# Nanobody mutations at the surface of CheW

The target was the purine-binding chemotaxis protein CheW from Rhodobacterales, in a sequence that may cover only one domain. The site lay mostly on strands, where hydrophobic and acidic side chains sit close together. All structures and binding effects described here were predicted by computer, and none was measured.

Target sequence: MWQPWPAGRLPNGLNGNRQHKGMRMTKASRQSSSYEMVLIFRLSGEAFAISVSRVHEILDPIPVTEVPNATAFAPALVNVRGAIVPLIDIRQRLRMQPERPSNSTRLVVLELPVAGIPTRLAIMTDAVEEVAETDISALEPIPDLGSRWPEQYVSGVIRHGSDLAIFLDTENLFCPDPERAA

Starting nanobody: QVQLVESGGGLVQAGGSLRLSCAASRRYLSLLAVAWFRQAPGKEREFVAKISSSGGSTTYGDSVKGRFTISRDKGKNTVYLQMDSLKPEDTAVYYCAAGYTDSGLEDPGGPNYWGQGTQVTVSS

Modelled complex:
Amino acid sequence: MWQPWPAGRLPNGLNGNRQHKGMRMTKASRQSSSYEMVLIFRLSGEAFAISVSRVHEILDPIPVTEVPNATAFAPALVNVRGAIVPLIDIRQRLRMQPERPSNSTRLVVLELPVAGIPTRLAIMTDAVEEVAETDISALEPIPDLGSRWPEQYVSGVIRHGSDLAIFLDTENLFCPDPERAA
Amino acid sequence: QVQLVESGGGLVQAGGSLRLSCAASRRYLSLLAVAWFRQAPGKEREFVAKISSSGGSTTYGDSVKGRFTISRDKGKNTVYLQMDSLKPEDTAVYYCAAGYTDSGLEDPGGPNYWGQGTQVTVSS
Repeated sequence: MWQPWPAGRLPNGLNGNRQHKGMRMTKASRQSSSYEMVLIFRLSGEAFAISVSRVHEILDPIPVTEVPNATAFAPALVNVRGAIVPLIDIRQRLRMQPERPSNSTRLVVLELPVAGIPTRLAIMTDAVEEVAETDISALEPIPDLGSRWPEQYVSGVIRHGSDLAIFLDTENLFCPDPERAA
Repeated sequence: QVQLVESGGGLVQAGGSLRLSCAASRRYLSLLAVAWFRQAPGKEREFVAKISSSGGSTTYGDSVKGRFTISRDKGKNTVYLQMDSLKPEDTAVYYCAAGYTDSGLEDPGGPNYWGQGTQVTVSS
């Protein structure tokens, strides 16, 4: 008879999206959902981008605990205010070399599904440059100059000033088993 | 683009209180560490206070310790500067500034983003 709403909160209709105001999916509503905020960061001089929706926190570097017999993908742990978070080495998957830390080095803590499971993990970046709004419906094809990046890890490119930033496929990039990601 | 907007400035009597607010366009302040600076006429921009993105770490300039309090709301999208026991020498334009971590935010060259400032005037 009486059906409870989850957690006893205010009635939550759907996703609270503005399109309900117009009663239908209008052009403006669809165009509005094509934009995302992205975090732009550097690895070895190359600019990369991920959706801000995947970013939990940005930190200065903190002590890293290497894990004996760990995979190359997840070789270490960091302690983020008491929470143990795996440090993922995405440079190897992107065919990049290690870099020495600098004053611009930043730890980026992410939250995203890994094999369908909500997971918190971290990456070490050479710098974090900006948060920018980007039209993800207009991603450009990856420049085919030497196939630097494995295609399964990249969704496309976006413009970043006079540079290009590589928009990463975070689901594939952070999948522990590369064969399953493909 | 992140755009910082200050509010809450105005005229107040010495010994009074005022609360400044800083917000960012599109609610991205929750990822940013925030600092307040101030600049009195003819003076260099002075560090006032900073707060980490999580809200767990705060730092104050010596001239405001014990009188000013920096904080974030529960959603971490608004940062406040509560200014108590105000003095005429607190008169300045107050600027909200932000960076991705709180490292180097005491230095005017450290922040990635700046607001346009809000005037605070403390009368004798």

Numbering is sequential along each chain and follows no antibody scheme. Initially, the nanobody's CDR1 met target M37, V55 and E133, while CDR3 covered target I58 to D60 and V128 to V131. Each mutant was made from, and compared with, the best nanobody so far, called the incumbent.

## 1. S57G/Y100F

S57 in CDR2 had no stable contact. Y100 in CDR3 lay against target I58, V128, E129 and E130 and hydrogen-bonded to the V131 backbone. Predicted binding was much stronger, and this mutant became the incumbent. F100 traded that bond for packing against V131, and binder L31 reached target V52. G57 made no stable contact either, so a more hydrophobic ring at 100 was the likelier cause, though neither mutation was tested alone.

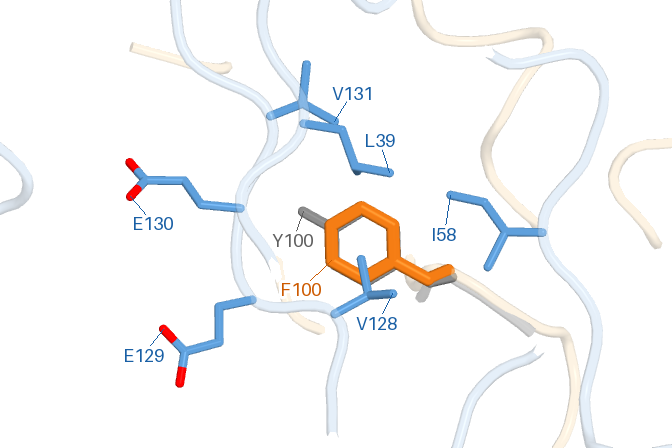
Y100F, with the old side chain gray, the new one orange, and target L39, I58 and V128 to V131 blue. Only one of the repeated predictions is pictured each time, with dashes for its possible hydrogen bonds; the discussion ignores those that don't recur across predictions.

## 2. R26N/F100I/Y113H

R26 in CDR1 touched target M37 and formed a salt bridge with E133. F100 covered target I58 and V128 to V131, and Y113 in CDR3 hydrogen-bonded to the V131 backbone. Together the mutations were expected to hurt badly. The mutant could not be placed reliably, so no contacts explained the loss.

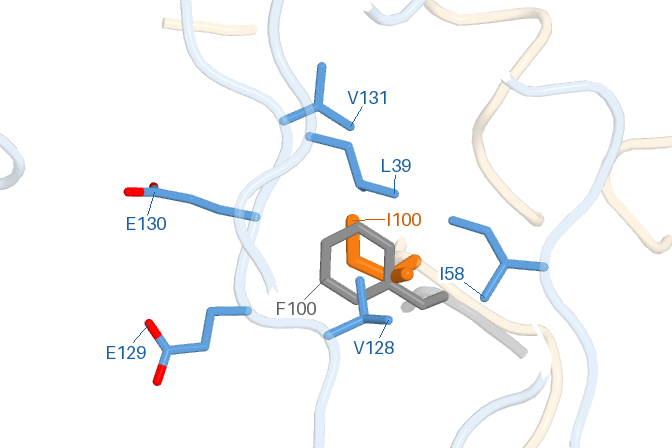
F100I beside target L39, I58 and V128 to V131.

## 3. L31I

L31 in CDR1 rested on target V52 and V55. The mutant was expected to be a stronger binder and was carried forward. I31 kept both contacts, while binder F100 gained target L39. Branching nearer the backbone may have let the two loops settle more snugly.

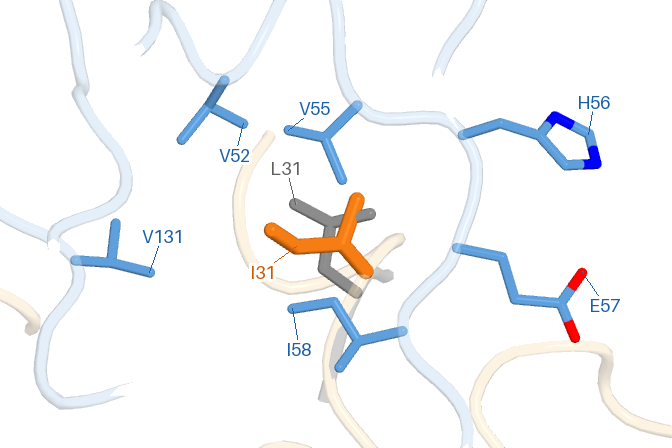
L31I near target V52, V55, I58 and V131.

## 4. R26K/T101S

R26 met target M37 and E133, while T101 in CDR3 lay across target I58, L59 and D60, hydrogen-bonding to D60. Predicted binding was much weaker. K26 preserved arginine's contacts, but S101 retained only the hydrogen bond. This suggested that packing by threonine's methyl group mattered, although K26 may have contributed.

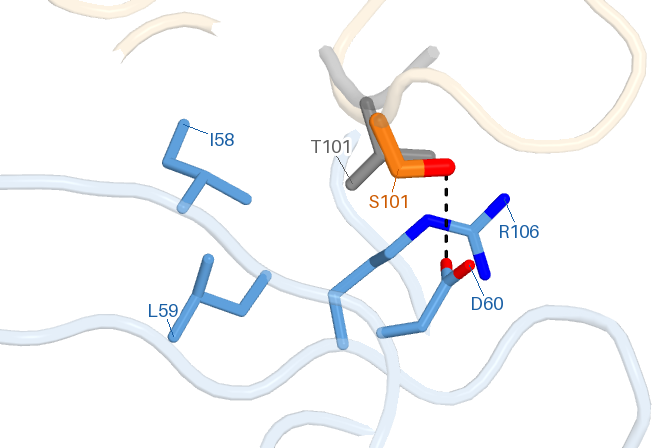
T101S with target I58, L59, D60 and R106.

## 5. T101D/Y113R

T101 touched target I58 to D60, and Y113 bonded to the target's V131 backbone. This pair was expected to hurt greatly. The nanobody shifted, R113 only grazed target E130, and binder F100 lost target L39. D101 formed a salt bridge with target R106 but sat near the negative D60, where repulsion may have outweighed that gain.

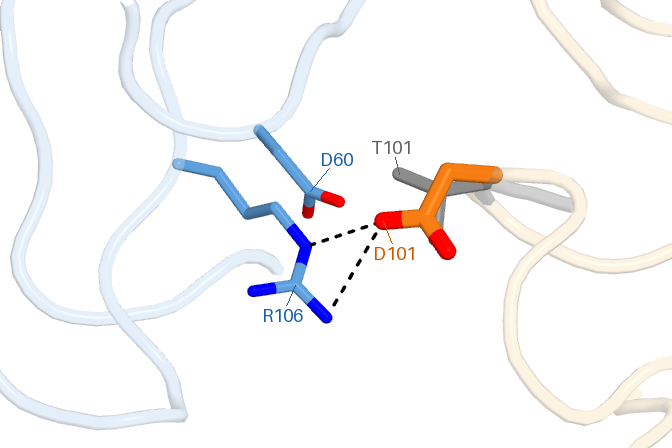
T101D with target D60 and R106.

## 6. R26L/I31V/T101R

R26 contacted target M37 and E133, I31 target V52 and V55, and T101 target I58 to D60. The mutant was expected to be a far weaker binder. No dependable arrangement emerged, leaving the cause unresolved.

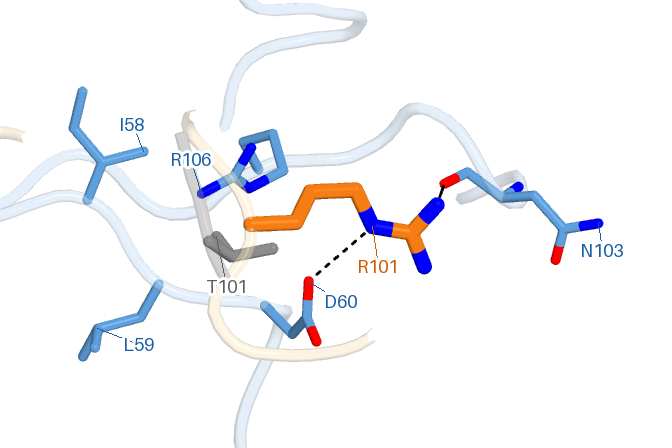
T101R among target I58, L59, D60, N103 and R106.

## 7. R26Y/S103N/Y113F

R26 paired with target E133, while S103 and Y113 in CDR3 hydrogen-bonded to target D60 and the V131 backbone, respectively. Predicted binding weakened sharply. Y26 still touched M37 and hydrogen-bonded to E133, but N103 and F113 scarcely reached their partners. The lost CDR3 hydrogen bonds offered one possible explanation.

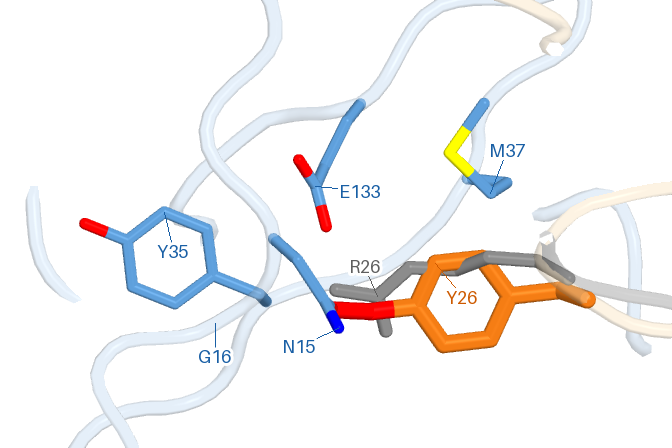
R26Y near target Y35, M37 and E133.

## 8. I31H

I31 sat against target V52 and V55. Histidine was expected to hurt substantially. It kept V52 and hydrogen-bonded to the V55 backbone, but the nanobody moved and its R26 lost target M37. A polar ring probably suited these valines less well than a compact aliphatic group.

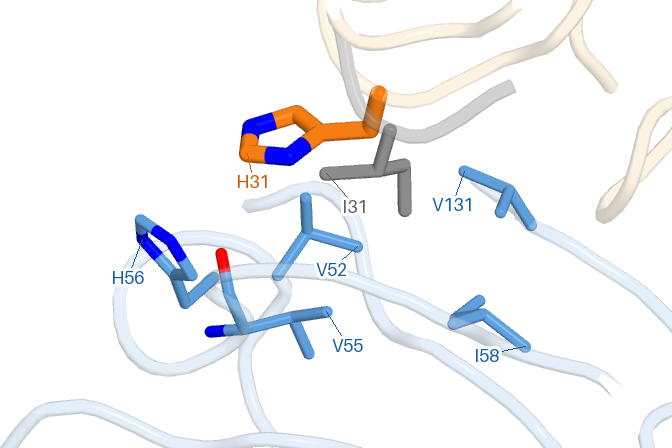
I31H beside target V52, V55 and H56.

## 9. S53E/F100Y/S103P

S53 in CDR2 brushed target E57 and I58, F100 covered target L39, I58 and V128 to V131, and S103 bonded to target D60. Predicted binding was far weaker, and the mutant's placement was uncertain. A negative charge near E57, the restored ring hydroxyl or a proline-constrained loop could each have been responsible.

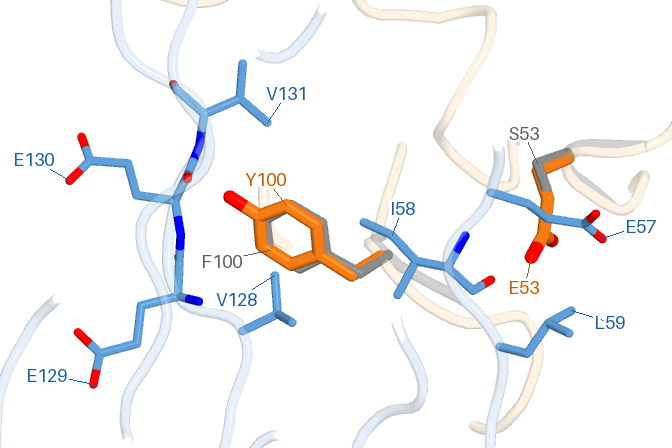
F100Y and S53E with target E57 to L59 and V128 to V131.

## 10. R26Y/Y113N

R26 engaged target M37 and E133, and Y113 the target's V131 backbone. Predicted binding was about unchanged, and the incumbent stayed. In a shifted arrangement, Y26 only skimmed M37, N113 had no lasting contact, and binder F100 lost target L39. The contacts did not explain this tolerance, but it suggested that neither the salt bridge nor Y113's hydrogen bond was indispensable.

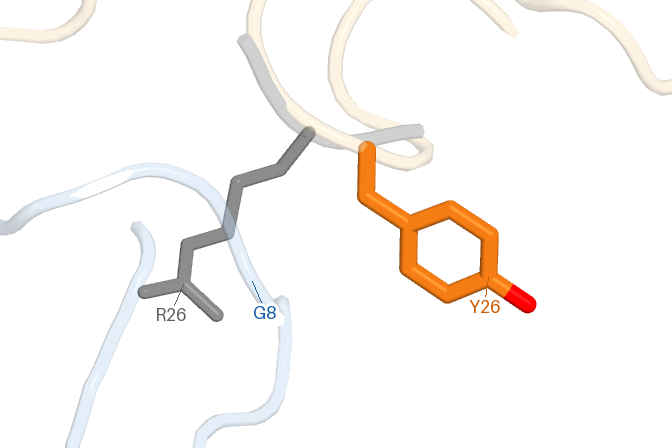
R26Y with target G8.

## 11. S54F

S54 in CDR2 lightly touched target E57 and R81. The mutant was expected to be a weaker binder, even though F54 pressed against target H56, E57 and R81. The ring may have shielded these polar groups from water without offering hydrogen bonds in return.

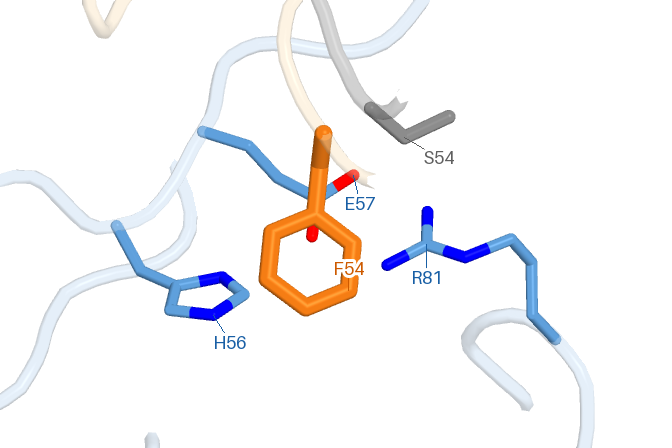
S54F beside target H56, E57 and R81.

## 12. S53F

S53 made only glancing contact with target E57 and I58. Phenylalanine was expected to hurt severely, and no reliable complex emerged. Since the mutant carrying E53 behaved similarly, this position may have had little room for a larger side chain.

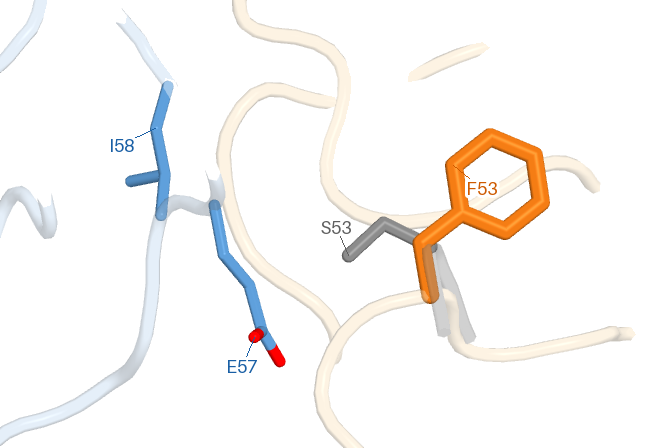
S53F with target E57 and I58.

## 13. F100L

F100 spanned target L39, I58 and V128 to V131. With leucine, predicted binding was much weaker. L100 reached only V128 and E129. Binder T101 also lost target D60, and binder Y28 exchanged target V131 for V52. Hydrophobicity alone seemed insufficient without the ring's broad face.

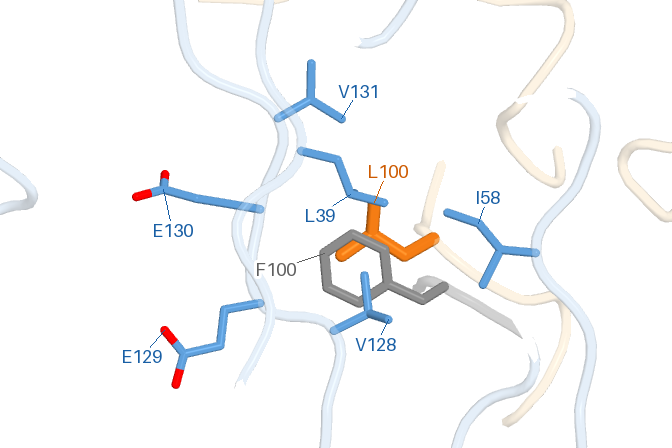
F100L among target L39, I58 and V128 to V131.

## 14. S54Q/T101V/N112R

S54 grazed target E57 and R81, T101 lay on target I58 to D60 with a hydrogen bond to D60, and N112 in CDR3 just reached target E129. The combination was expected to help and became the incumbent. Q54 touched target H56 and E57, bonding to the H56 backbone. V101 gave up the hydrogen bond but kept the packing and added target R106. R112 bonded to the target's E129 backbone and formed a salt bridge with E130, while binder D102 no longer sat close to the like-charged target D60. Any of these changes could have contributed.

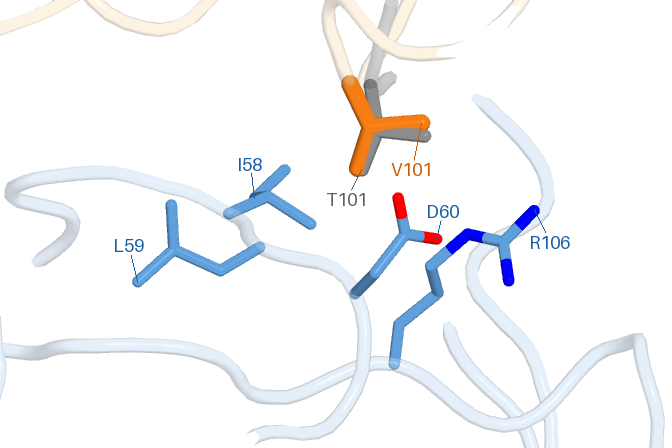
T101V with target I58, L59, D60 and R106.

## 15. I31Q/R112Y/Y113A

I31 touched target V52 and V55, R112 target E129 and E130, and Y113 the target's V131 backbone. This mutant was expected to be a much weaker binder. Q31 kept both valines, Y112 lay on E130 and bonded to the V131 backbone, and A113 lost contact. Plausible costs were a polar amide against the valines and the missing salt bridge.

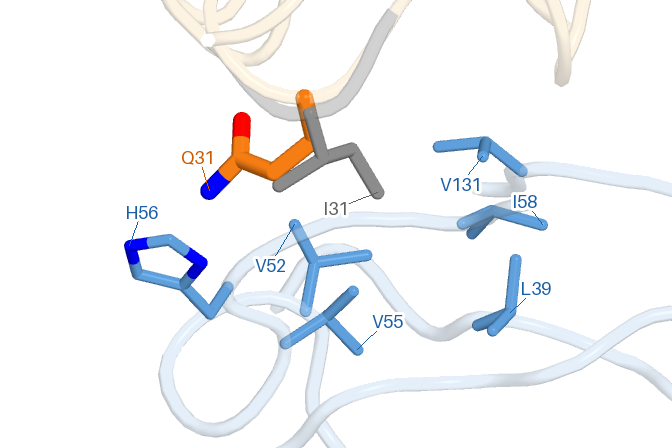
I31Q near target V52, V55, I58 and V131.

## 16. Y28F/G55Q/F100Y

Y28 in CDR1 rested on target M37 and V131, G55 in CDR2 brushed target R81, and F100 covered target L39, I58 and V128 to V131. Predicted binding fell steeply. F28 kept its contacts, and Q55 made no stable ones. Y100 bonded to the target's E129 and E130 backbone but lost L39. Binder V2 left target V131, and binder R112 lost its salt bridge. The added hydroxyl may have unseated the ring, consistent with the first mutant, though its effect was not isolated.

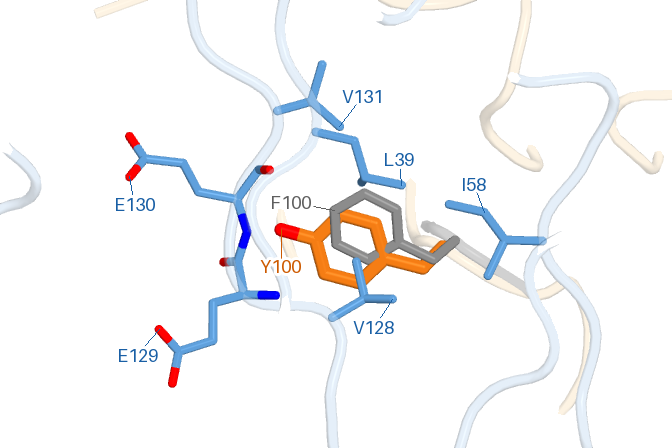
F100Y beside target L39, I58 and V128 to V131.

## 17. I31F

I31 lay against target V52 and V55. The mutation was expected to hurt. F31 kept both and added target I58 and V131, so lost contacts were not the explanation. Shape probably mattered more here than reach.

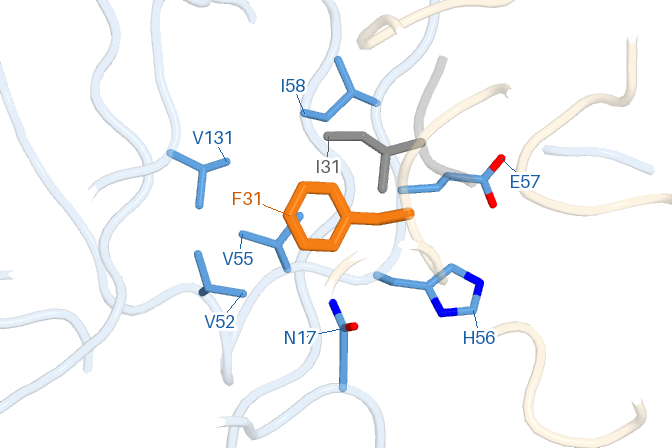
I31F with target V52, V55, I58 and V131.

## 18. Q54Y

Q54 touched target H56 and E57 and hydrogen-bonded to the H56 backbone. Predicted binding was weaker. Y54 added target R81 but lost the bond. As with phenylalanine, an aromatic ring seemed poorly matched to this polar patch.

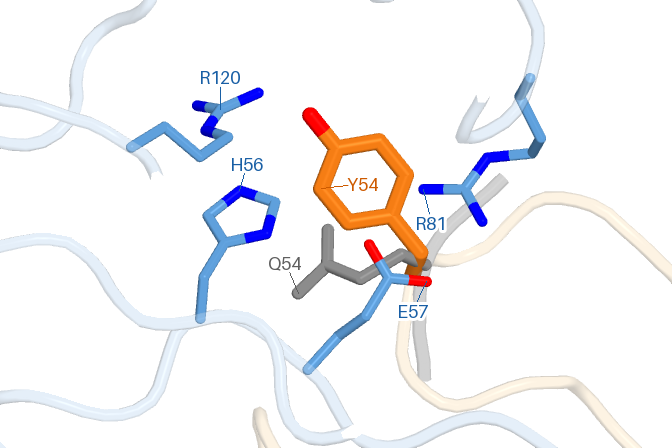
Q54Y near target H56, E57, R81 and R120.

## The resulting design and what the predictions favored

Mutant 14 was the best overall, with predicted binding much stronger than at the start and a confidently modelled interface. It carried L31I/S54Q/S57G/Y100F/T101V/N112R.

Final nanobody: QVQLVESGGGLVQAGGSLRLSCAASRRYLSILAVAWFRQAPGKEREFVAKISSQGGGTTYGDSVKGRFTISRDKGKNTVYLQMDSLKPEDTAVYYCAAGFVDSGLEDPGGPRYWGQGTQVTVSS

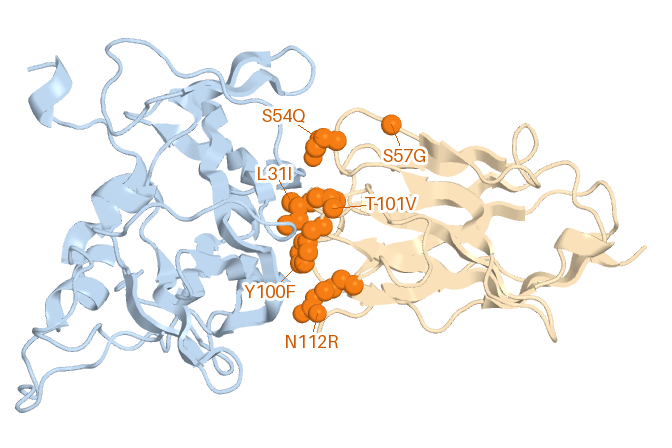
The final complex, with the target pale blue, the nanobody pale orange and side chains that differ from the start as orange spheres.

The predictions favored a closely fitted hydrophobic center: phenylalanine at binder position 100 across target L39, I58 and V128 to V131, isoleucine at 31 against target V52 and V55, and a small branched residue, valine or threonine, at 101 over target I58 to D60.

Around that center, the favored design used polar side chains: Q54 for the target's H56 backbone, S103 for target D60, and positively charged R112 for target E129 and E130, although their individual contributions were not established. Binder V2, R26, Y28 and Y113 completed the interface around target M37, V131 and E133, with 26 and 113 tolerating one joint replacement.

The predictions argued against aromatic rings at 31 and 54, bulk at 53, and leucine at 100. Less directly, through combined mutations, they also disfavored tyrosine at 100 and serine or charged residues at 101. Touching more of CheW did not by itself strengthen predicted binding, and side chains that matched the local shape and polarity tended to fare best.